# Tuning a minibinder against a cyanobacterial peptide ABC transporter substrate-binding protein

The target is a peptide ABC transporter substrate-binding protein from Cyanophyceae, possibly just one domain of it: MPEADWKRFRQVRESALERLCQRVLEECQAISADPSRSAYDRYLAIYELIHERDRDIANGFNNPRRSTAVIQLSILRSLDLVTPEEVAQFSPPIQAATTIGL

The starting binder has 88 residues: KKKKKKRKKRKRRRDRAMIMFFINQQEDFARQLAENPKYSEDVRELMKLLKEIREAVETGNYEEAIEIVQSDEFLEIMAKLAEAAKKQ

The site combines a helical face of the target, including Thr68, Ile71 and Ile75, with loop residues such as Arg65 and Ile100. The binder meets it with helices 1, 3 and 4. All structures and binding verdicts here come from computation, and none has been tested in the lab. Each candidate is built from, and compared with, the best design so far, called the parent.

## 1. Positions 15 and 66

The mutations are aspartate 15 to alanine in helix 1 and isoleucine 66 to glutamine in helix 3. Asp15 forms a salt bridge with the target's Arg65, while Ile66 rests on its Ser67 and Thr68.

Predicted affinity is about unchanged, so the parent stays. Ala15 has no stable contact, and Gln66 keeps both old partners while adding target Ile71. The salt bridge seems dispensable here, though new packing may mask its loss.

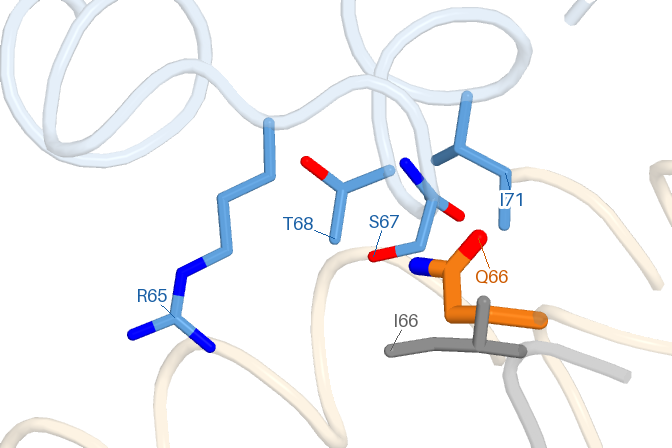
Isoleucine 66 to glutamine near target Ser67, Thr68 and Ile71, with the old side chain gray, the new one orange and target residues blue. These views use one predicted model apiece and draw its polar contacts as dashes; the text follows the consensus of the predictions, so the two can differ.

## 2. Positions 18 and 79

Next come methionine 18 to tyrosine in helix 1 and alanine 79 to leucine in helix 4. Met18 lies against target Thr68, Ile71 and Gln72, and Ala79 just grazes target Ala96.

This candidate comes out behind in the prediction, with no reliable binding arrangement. Both replacements add bulk, so crowding at either position is plausible.

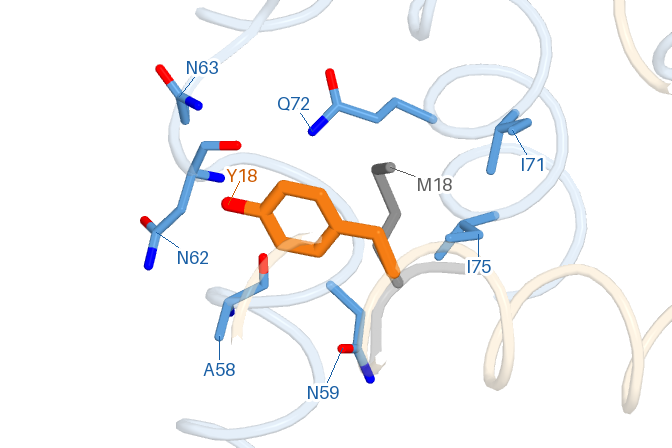
Methionine 18 to tyrosine, overlaid on the parent's pose, near target Asn59, Ile71 and Gln72.

## 3. Positions 29 and 70

This candidate pairs phenylalanine 29 to arginine in helix 1 with glutamine 70 to lysine in helix 3. Phe29 covers the target's Ile100 and Gly101. Gln70 touches target Ser67 and hydrogen-bonds to the backbone of target Met1.

The modelled interaction gets weaker, and the binder's placement is uncertain. Either new positive charge could be unwelcome, particularly the one facing a largely nonpolar loop.

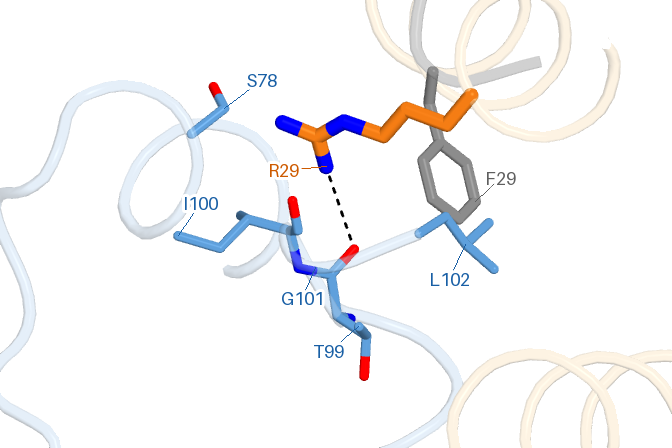
Phenylalanine 29 to arginine beside target Ile100, Gly101 and Leu102.

## 4. Positions 15 and 70

Here we have aspartate 15 to serine and glutamine 70 to valine. The old residues supply the salt bridge to target Arg65 and the hydrogen bond to target Met1.

Predicted affinity falls, and no trustworthy pose emerges. Valine's side chain cannot hydrogen-bond and serine has no charge, so losing both polar links may be too much.

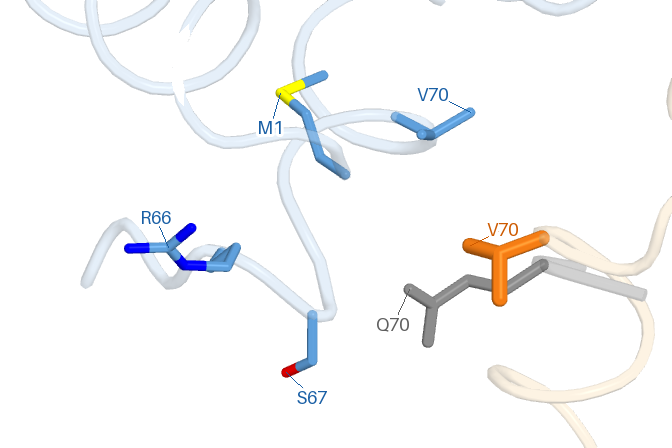
Glutamine 70 to valine near target Met1, Ser67 and Val70.

## 5. Positions 22 and 29

Helix 1 takes phenylalanine 22 to proline and phenylalanine 29 to leucine. The first ring sits on target Ile71 and Ser74, the second on target Ile100 and Gly101.

The prediction puts this pair behind the parent and cannot place the binder with confidence. Proline tends to disrupt helices, but two aromatic surfaces also vanish, so the cause is unresolved.

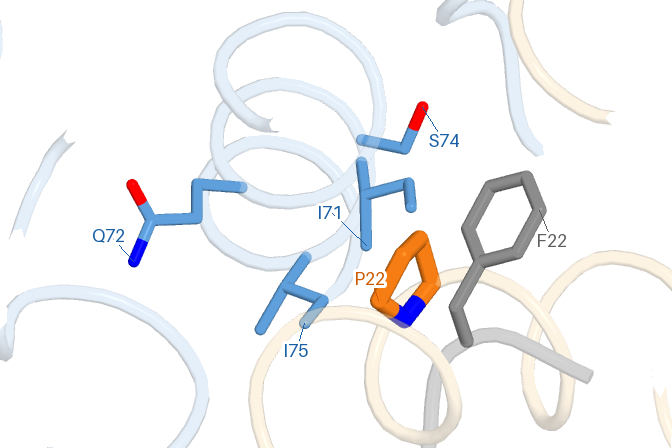
Phenylalanine 22 to proline, overlaid on the parent's pose, near target Ile71 and Ser74.

## 6. Position 70

The only mutation is glutamine 70 to asparagine, shortening the side chain that touches target Ser67 and bonds to the Met1 backbone.

Predicted affinity rises sharply, and this becomes the parent. Asn70 hydrogen-bonds to the backbone of target Ser67. A shorter amide has less flexibility to lose on binding, and a helical residue is probably a steadier partner than the end of the chain.

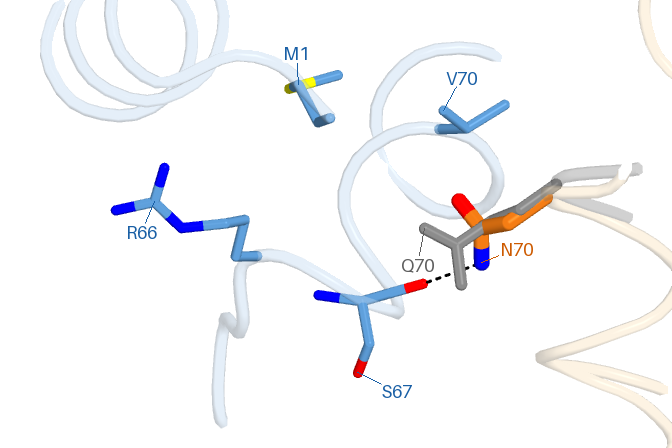
Glutamine 70 to asparagine near target Met1 and Ser67.

## 7. Position 18

Now try methionine 18 to leucine, at the spot contacting target Thr68, Ile71 and Gln72.

The modelled interaction weakens. Leu18 only brushes target Asn59, Ile71 and Ile75. The binder also loses Gln25's hydrogen bond to target Ser78 and Ala82's contact with target Thr99. With these neighbours, branched leucine apparently fits less well than long, flexible methionine.

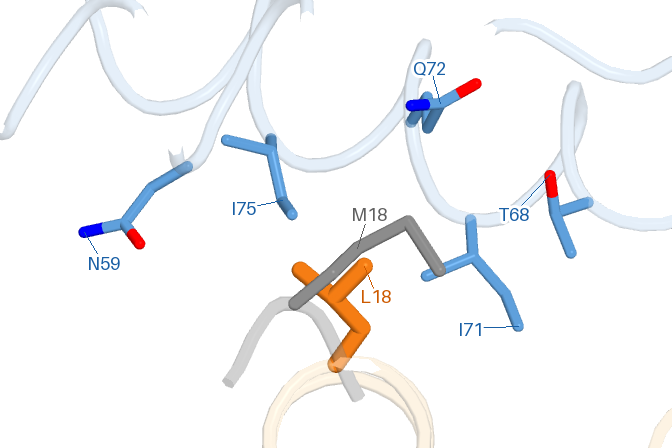
Methionine 18 to leucine among target Asn59, Thr68, Ile71, Gln72 and Ile75.

## 8. Position 70

This mutation, asparagine 70 to phenylalanine, replaces the amide bonded to the target's Ser67 backbone.

The candidate lands far behind in the prediction, without a dependable pose. The ring cannot make that hydrogen bond and is probably too large for a spot so near the target's main chain.

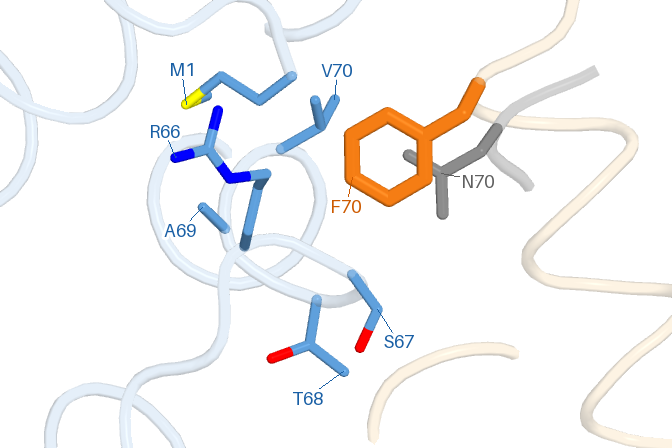
Asparagine 70 to phenylalanine near target Arg66, Ser67 and Val70.

## 9. Positions 11 and 76

The pair is lysine 11 to glutamine in helix 1 and glutamate 76 to asparagine in helix 4. Lys11 sits close to the similarly charged target Arg65, while Glu76 has no lasting target contact.

The modelled interaction gets stronger, and both mutations carry forward. Gln11 touches and hydrogen-bonds to target Asn63, and binder Arg14 picks up target Asn62. Asn76 stays out of contact. Trading repulsion for a hydrogen bond is the likeliest explanation, though neither mutation is tried alone.

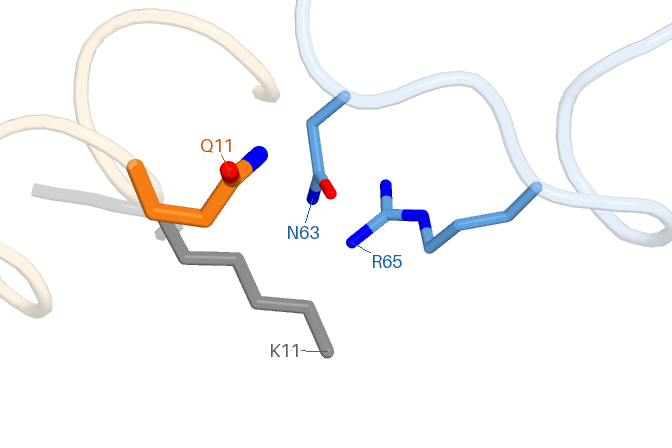
Lysine 11 to glutamine beside target Asn63 and Arg65.

## 10. Position 22

This candidate changes phenylalanine 22 to asparagine, where the ring meets target Ile71 and Ser74.

Predicted affinity drops steeply. Asn22 reaches only Ile71, and binder Met18 loses a contact with target Asn59. A small polar amide is probably a poor cover for a hydrophobic patch suited to a broad ring.

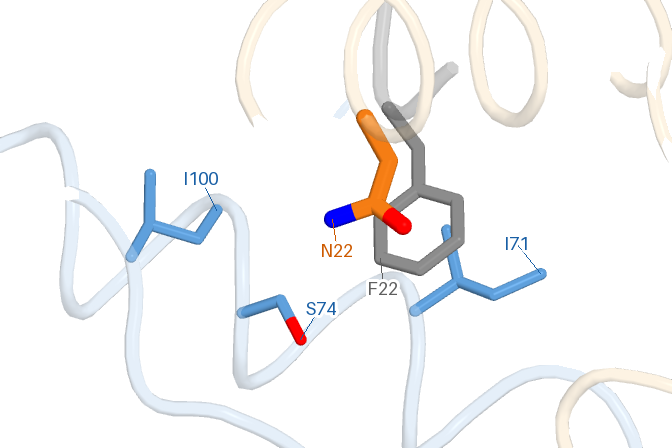
Phenylalanine 22 to asparagine near target Ile71 and Ser74.

## 11. Positions 15 and 29

Aspartate 15 to phenylalanine accompanies phenylalanine 29 to leucine. In this parent, Asp15 pairs with target Arg65 and Phe29 lies on target Gly101.

The modelled interaction is much weaker, with no convincing placement. Bulk in place of the salt bridge could be responsible, as could poorer coverage of the target loop.

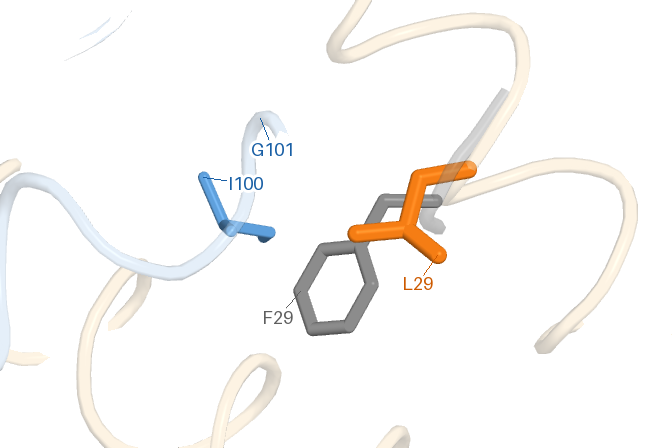
Phenylalanine 29 to leucine beside target Ile100 and Gly101.

## 12. Positions 21 and 66

The mutations are phenylalanine 21 to isoleucine in helix 1 and isoleucine 66 to leucine. Phe21 contacts target Ile75, and Ile66 contacts target Ser67 and Thr68.

The prediction is roughly level, and the parent stays. Ile21 touches target Asn59 and Ile75, while Leu66 keeps the same partners. Both positions seem to accept another hydrophobic shape.

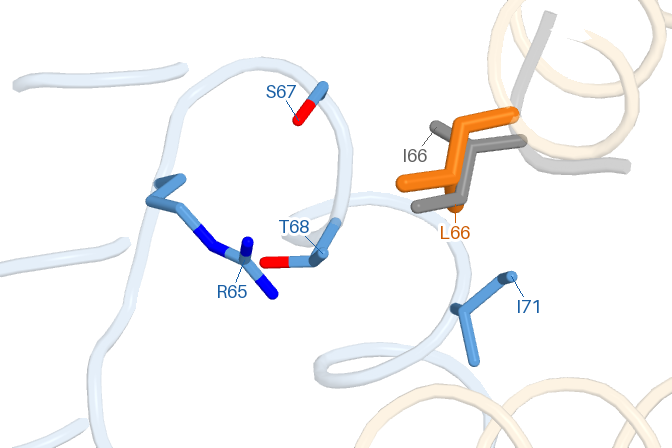
Isoleucine 66 to leucine near target Ser67 and Thr68.

## 13. Position 15

Aspartate 15 to tryptophan, on its own, replaces the salt-bridge partner of target Arg65.

Predicted affinity falls a long way. Trp15 leans on target Thr68, while binder Gln11 loses its packing against target Asn63. Since alanine is tolerated in candidate 1, bulk probably adds to the cost of removing the charge.

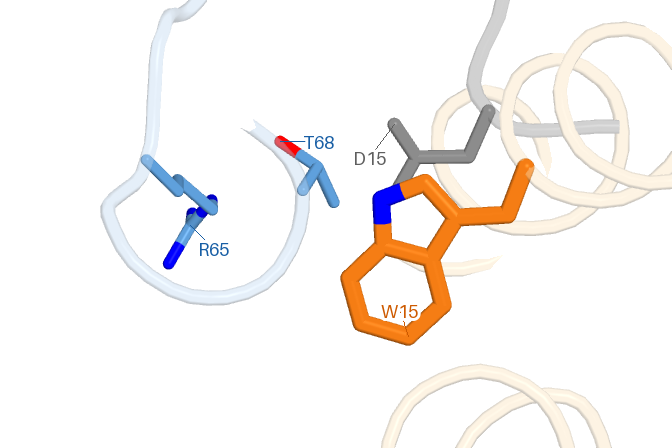
Aspartate 15 to tryptophan near target Arg65 and Thr68.

## 14. Position 21

Phenylalanine 21 to tryptophan enlarges the ring lying on target Ile75.

The modelled interaction holds about steady, so the mutation is not kept. Trp21 spans target Ser74, Ile75 and Ser78, but binder Gln25 loses its hydrogen bond to Ser78. Gains and losses may simply cancel.

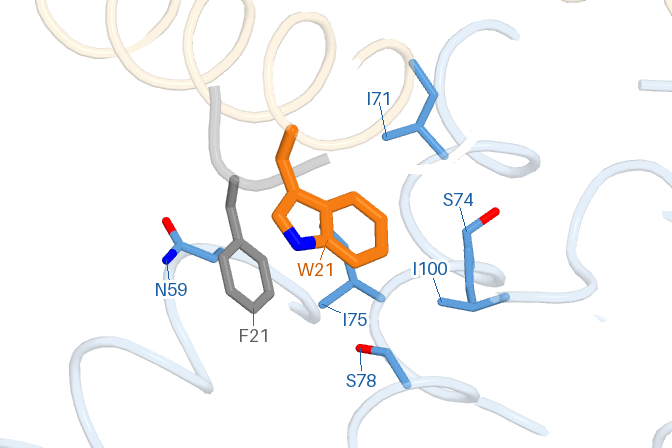
Phenylalanine 21 to tryptophan near target Ser74, Ile75 and Ser78.

## 15. Positions 14 and 18

Helix 1 receives arginine 14 to lysine and methionine 18 to tryptophan. Arg14 touches target Ala58 and Asn62, and Met18 sits among target Asn59, Thr68, Ile71 and Gln72.

This one comes out well behind in the prediction, and its pose is unreliable. Lysine preserves the charge, so suspicion falls mainly on tryptophan's size, without proof.

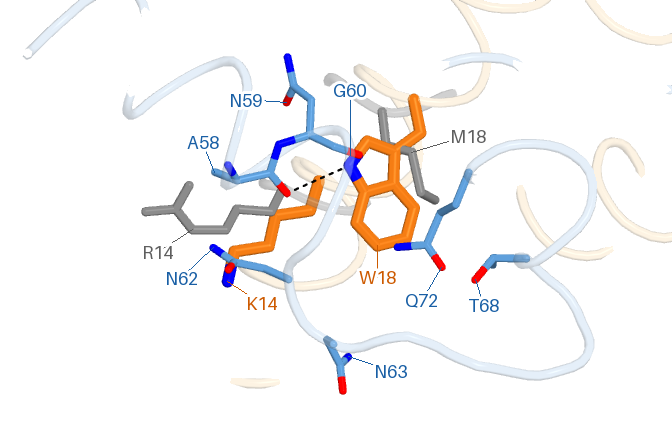
Methionine 18 to tryptophan and arginine 14 to lysine near target Ala58, Asn59, Asn62 and Gln72.

## 16. Positions 15 and 82

This candidate combines aspartate 15 to glycine with alanine 82 to glycine in helix 4. The old residues meet target Arg65 and Thr99, respectively.

Predicted affinity goes down. Gly15 makes no persistent contact, and Gly82 only skims target Ala96 and Thr99. Besides removing side chains, glycine may loosen both helices.

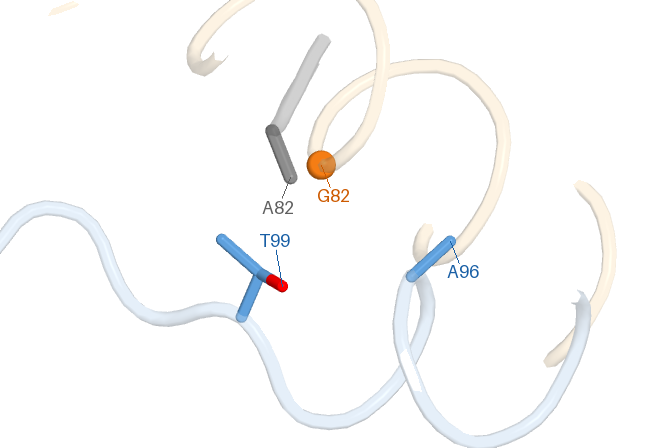
Alanine 82 to glycine near target Ala96 and Thr99.

## 17. Positions 23 and 25

The mutations, both in helix 1, are isoleucine 23 to tyrosine and glutamine 25 to threonine. Ile23 has no consistent target contact, while Gln25 hydrogen-bonds to target Ser78.

The pair comes out ahead in the prediction and becomes the parent. Tyr23 stays off the target, and Thr25 rests on target Ile100. Binder Val69, Met78 and Ala85 gain contacts with target Val70, Ala97 and Leu102, respectively, while a few others disappear. Threonine's methyl group may suit the nonpolar loop, but an indirect contribution from tyrosine remains possible.

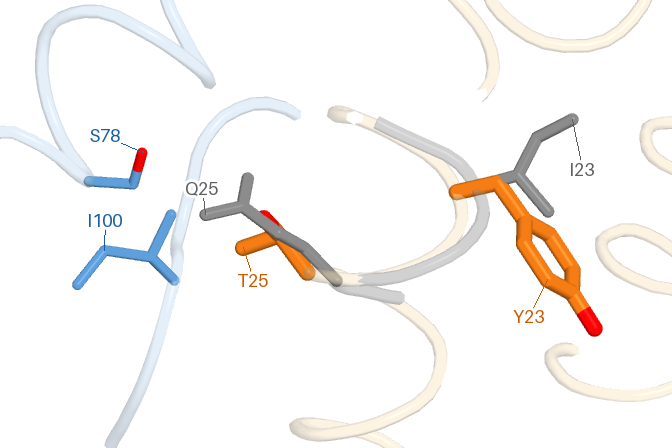
Glutamine 25 to threonine and isoleucine 23 to tyrosine, shown with target Ser78 and Ile100.

## 18. Positions 18 and 22

Methionine 18 to leucine joins phenylalanine 22 to tyrosine. Met18 contacts target Thr68, Ile71 and Gln72, and Phe22 contacts target Ile71 and Ser74.

Predicted affinity hardly moves, and the parent stays. Leu18 meets target Asn59, Ile71 and Gln72. Tyr22 keeps the old contacts, adds target Val70 and Ala97, and hydrogen-bonds to the Ala97 backbone. It may offset the leucine penalty seen in candidate 7, although the parents differ.

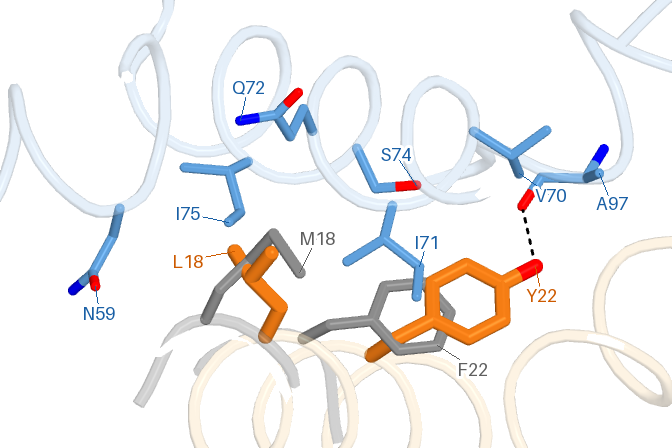
Methionine 18 to leucine and phenylalanine 22 to tyrosine near target Asn59, Ile71, Ser74 and Ala97.

## 19. Positions 18 and 33

Here the pair is methionine 18 to phenylalanine and leucine 33 to methionine, both in helix 1. Met18 rests on target Thr68, Ile71 and Gln72, while Leu33 lightly touches target Leu102.

The modelled interaction gets much weaker. Phe18 keeps those partners and adds target Asn59, while Met33 has no stable contact. The contacts alone do not explain so large a drop, though a strained fit for the ring is possible.

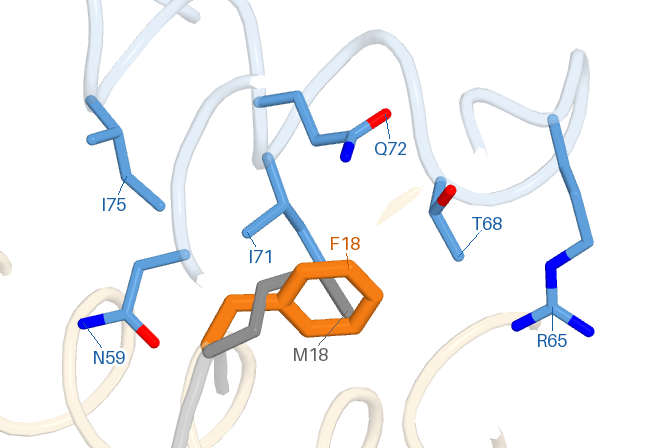
Methionine 18 to phenylalanine among target Asn59, Thr68, Ile71 and Gln72.

## The resulting design

Candidate 17 is the best overall: KKKKKKRKKRQRRRDRAMIMFFYNTQEDFARQLAENPKYSEDVRELMKLLKEIREAVETGNYEEAIEIVNSDEFLNIMAKLAEAAKKQ

It carries Gln11, Tyr23, Thr25, Asn70 and Asn76. Its interface is modelled with confidence, and it comes out far ahead of the start in the prediction.

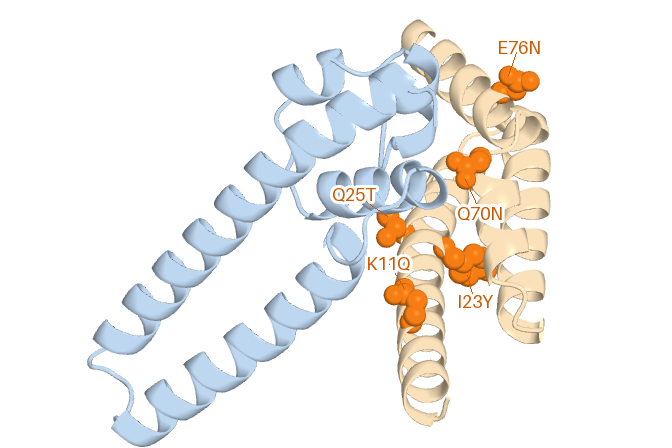
The final complex, with the target pale blue, the binder pale orange and side chains that differ from the start as orange spheres.

## What this target wants

The predictions favor a hydrophobic helix 1 face over the target's Ile71 and Ile75: flexible methionine at binder position 18, an aromatic ring at 22, and any of several sizeable nonpolar residues at 21. Toward the target's Ile100 to Leu102 loop, they favor Thr25, tried only alongside Tyr23, and Phe29, whose replacements all come with other mutations. Binder Ile66, Val69, Met78 and Ala85 supply the surrounding packing, with some latitude at 66.

Among polar contacts, the clearest predicted preference is a short amide at binder position 70, bonded to the target's Ser67 backbone. Near target Asn63 and Arg65, the favored arrangement is neutral glutamine at 11 and aspartate at 15, though that salt bridge is not always essential.

The predictions argue against bulky rings at 15 and 70 and a small polar residue at 22. Less directly, they also discourage aromatics at 18, positive charge at 11, and proline or glycine in the contacting helices. Extra contacts alone do not reliably raise predicted affinity.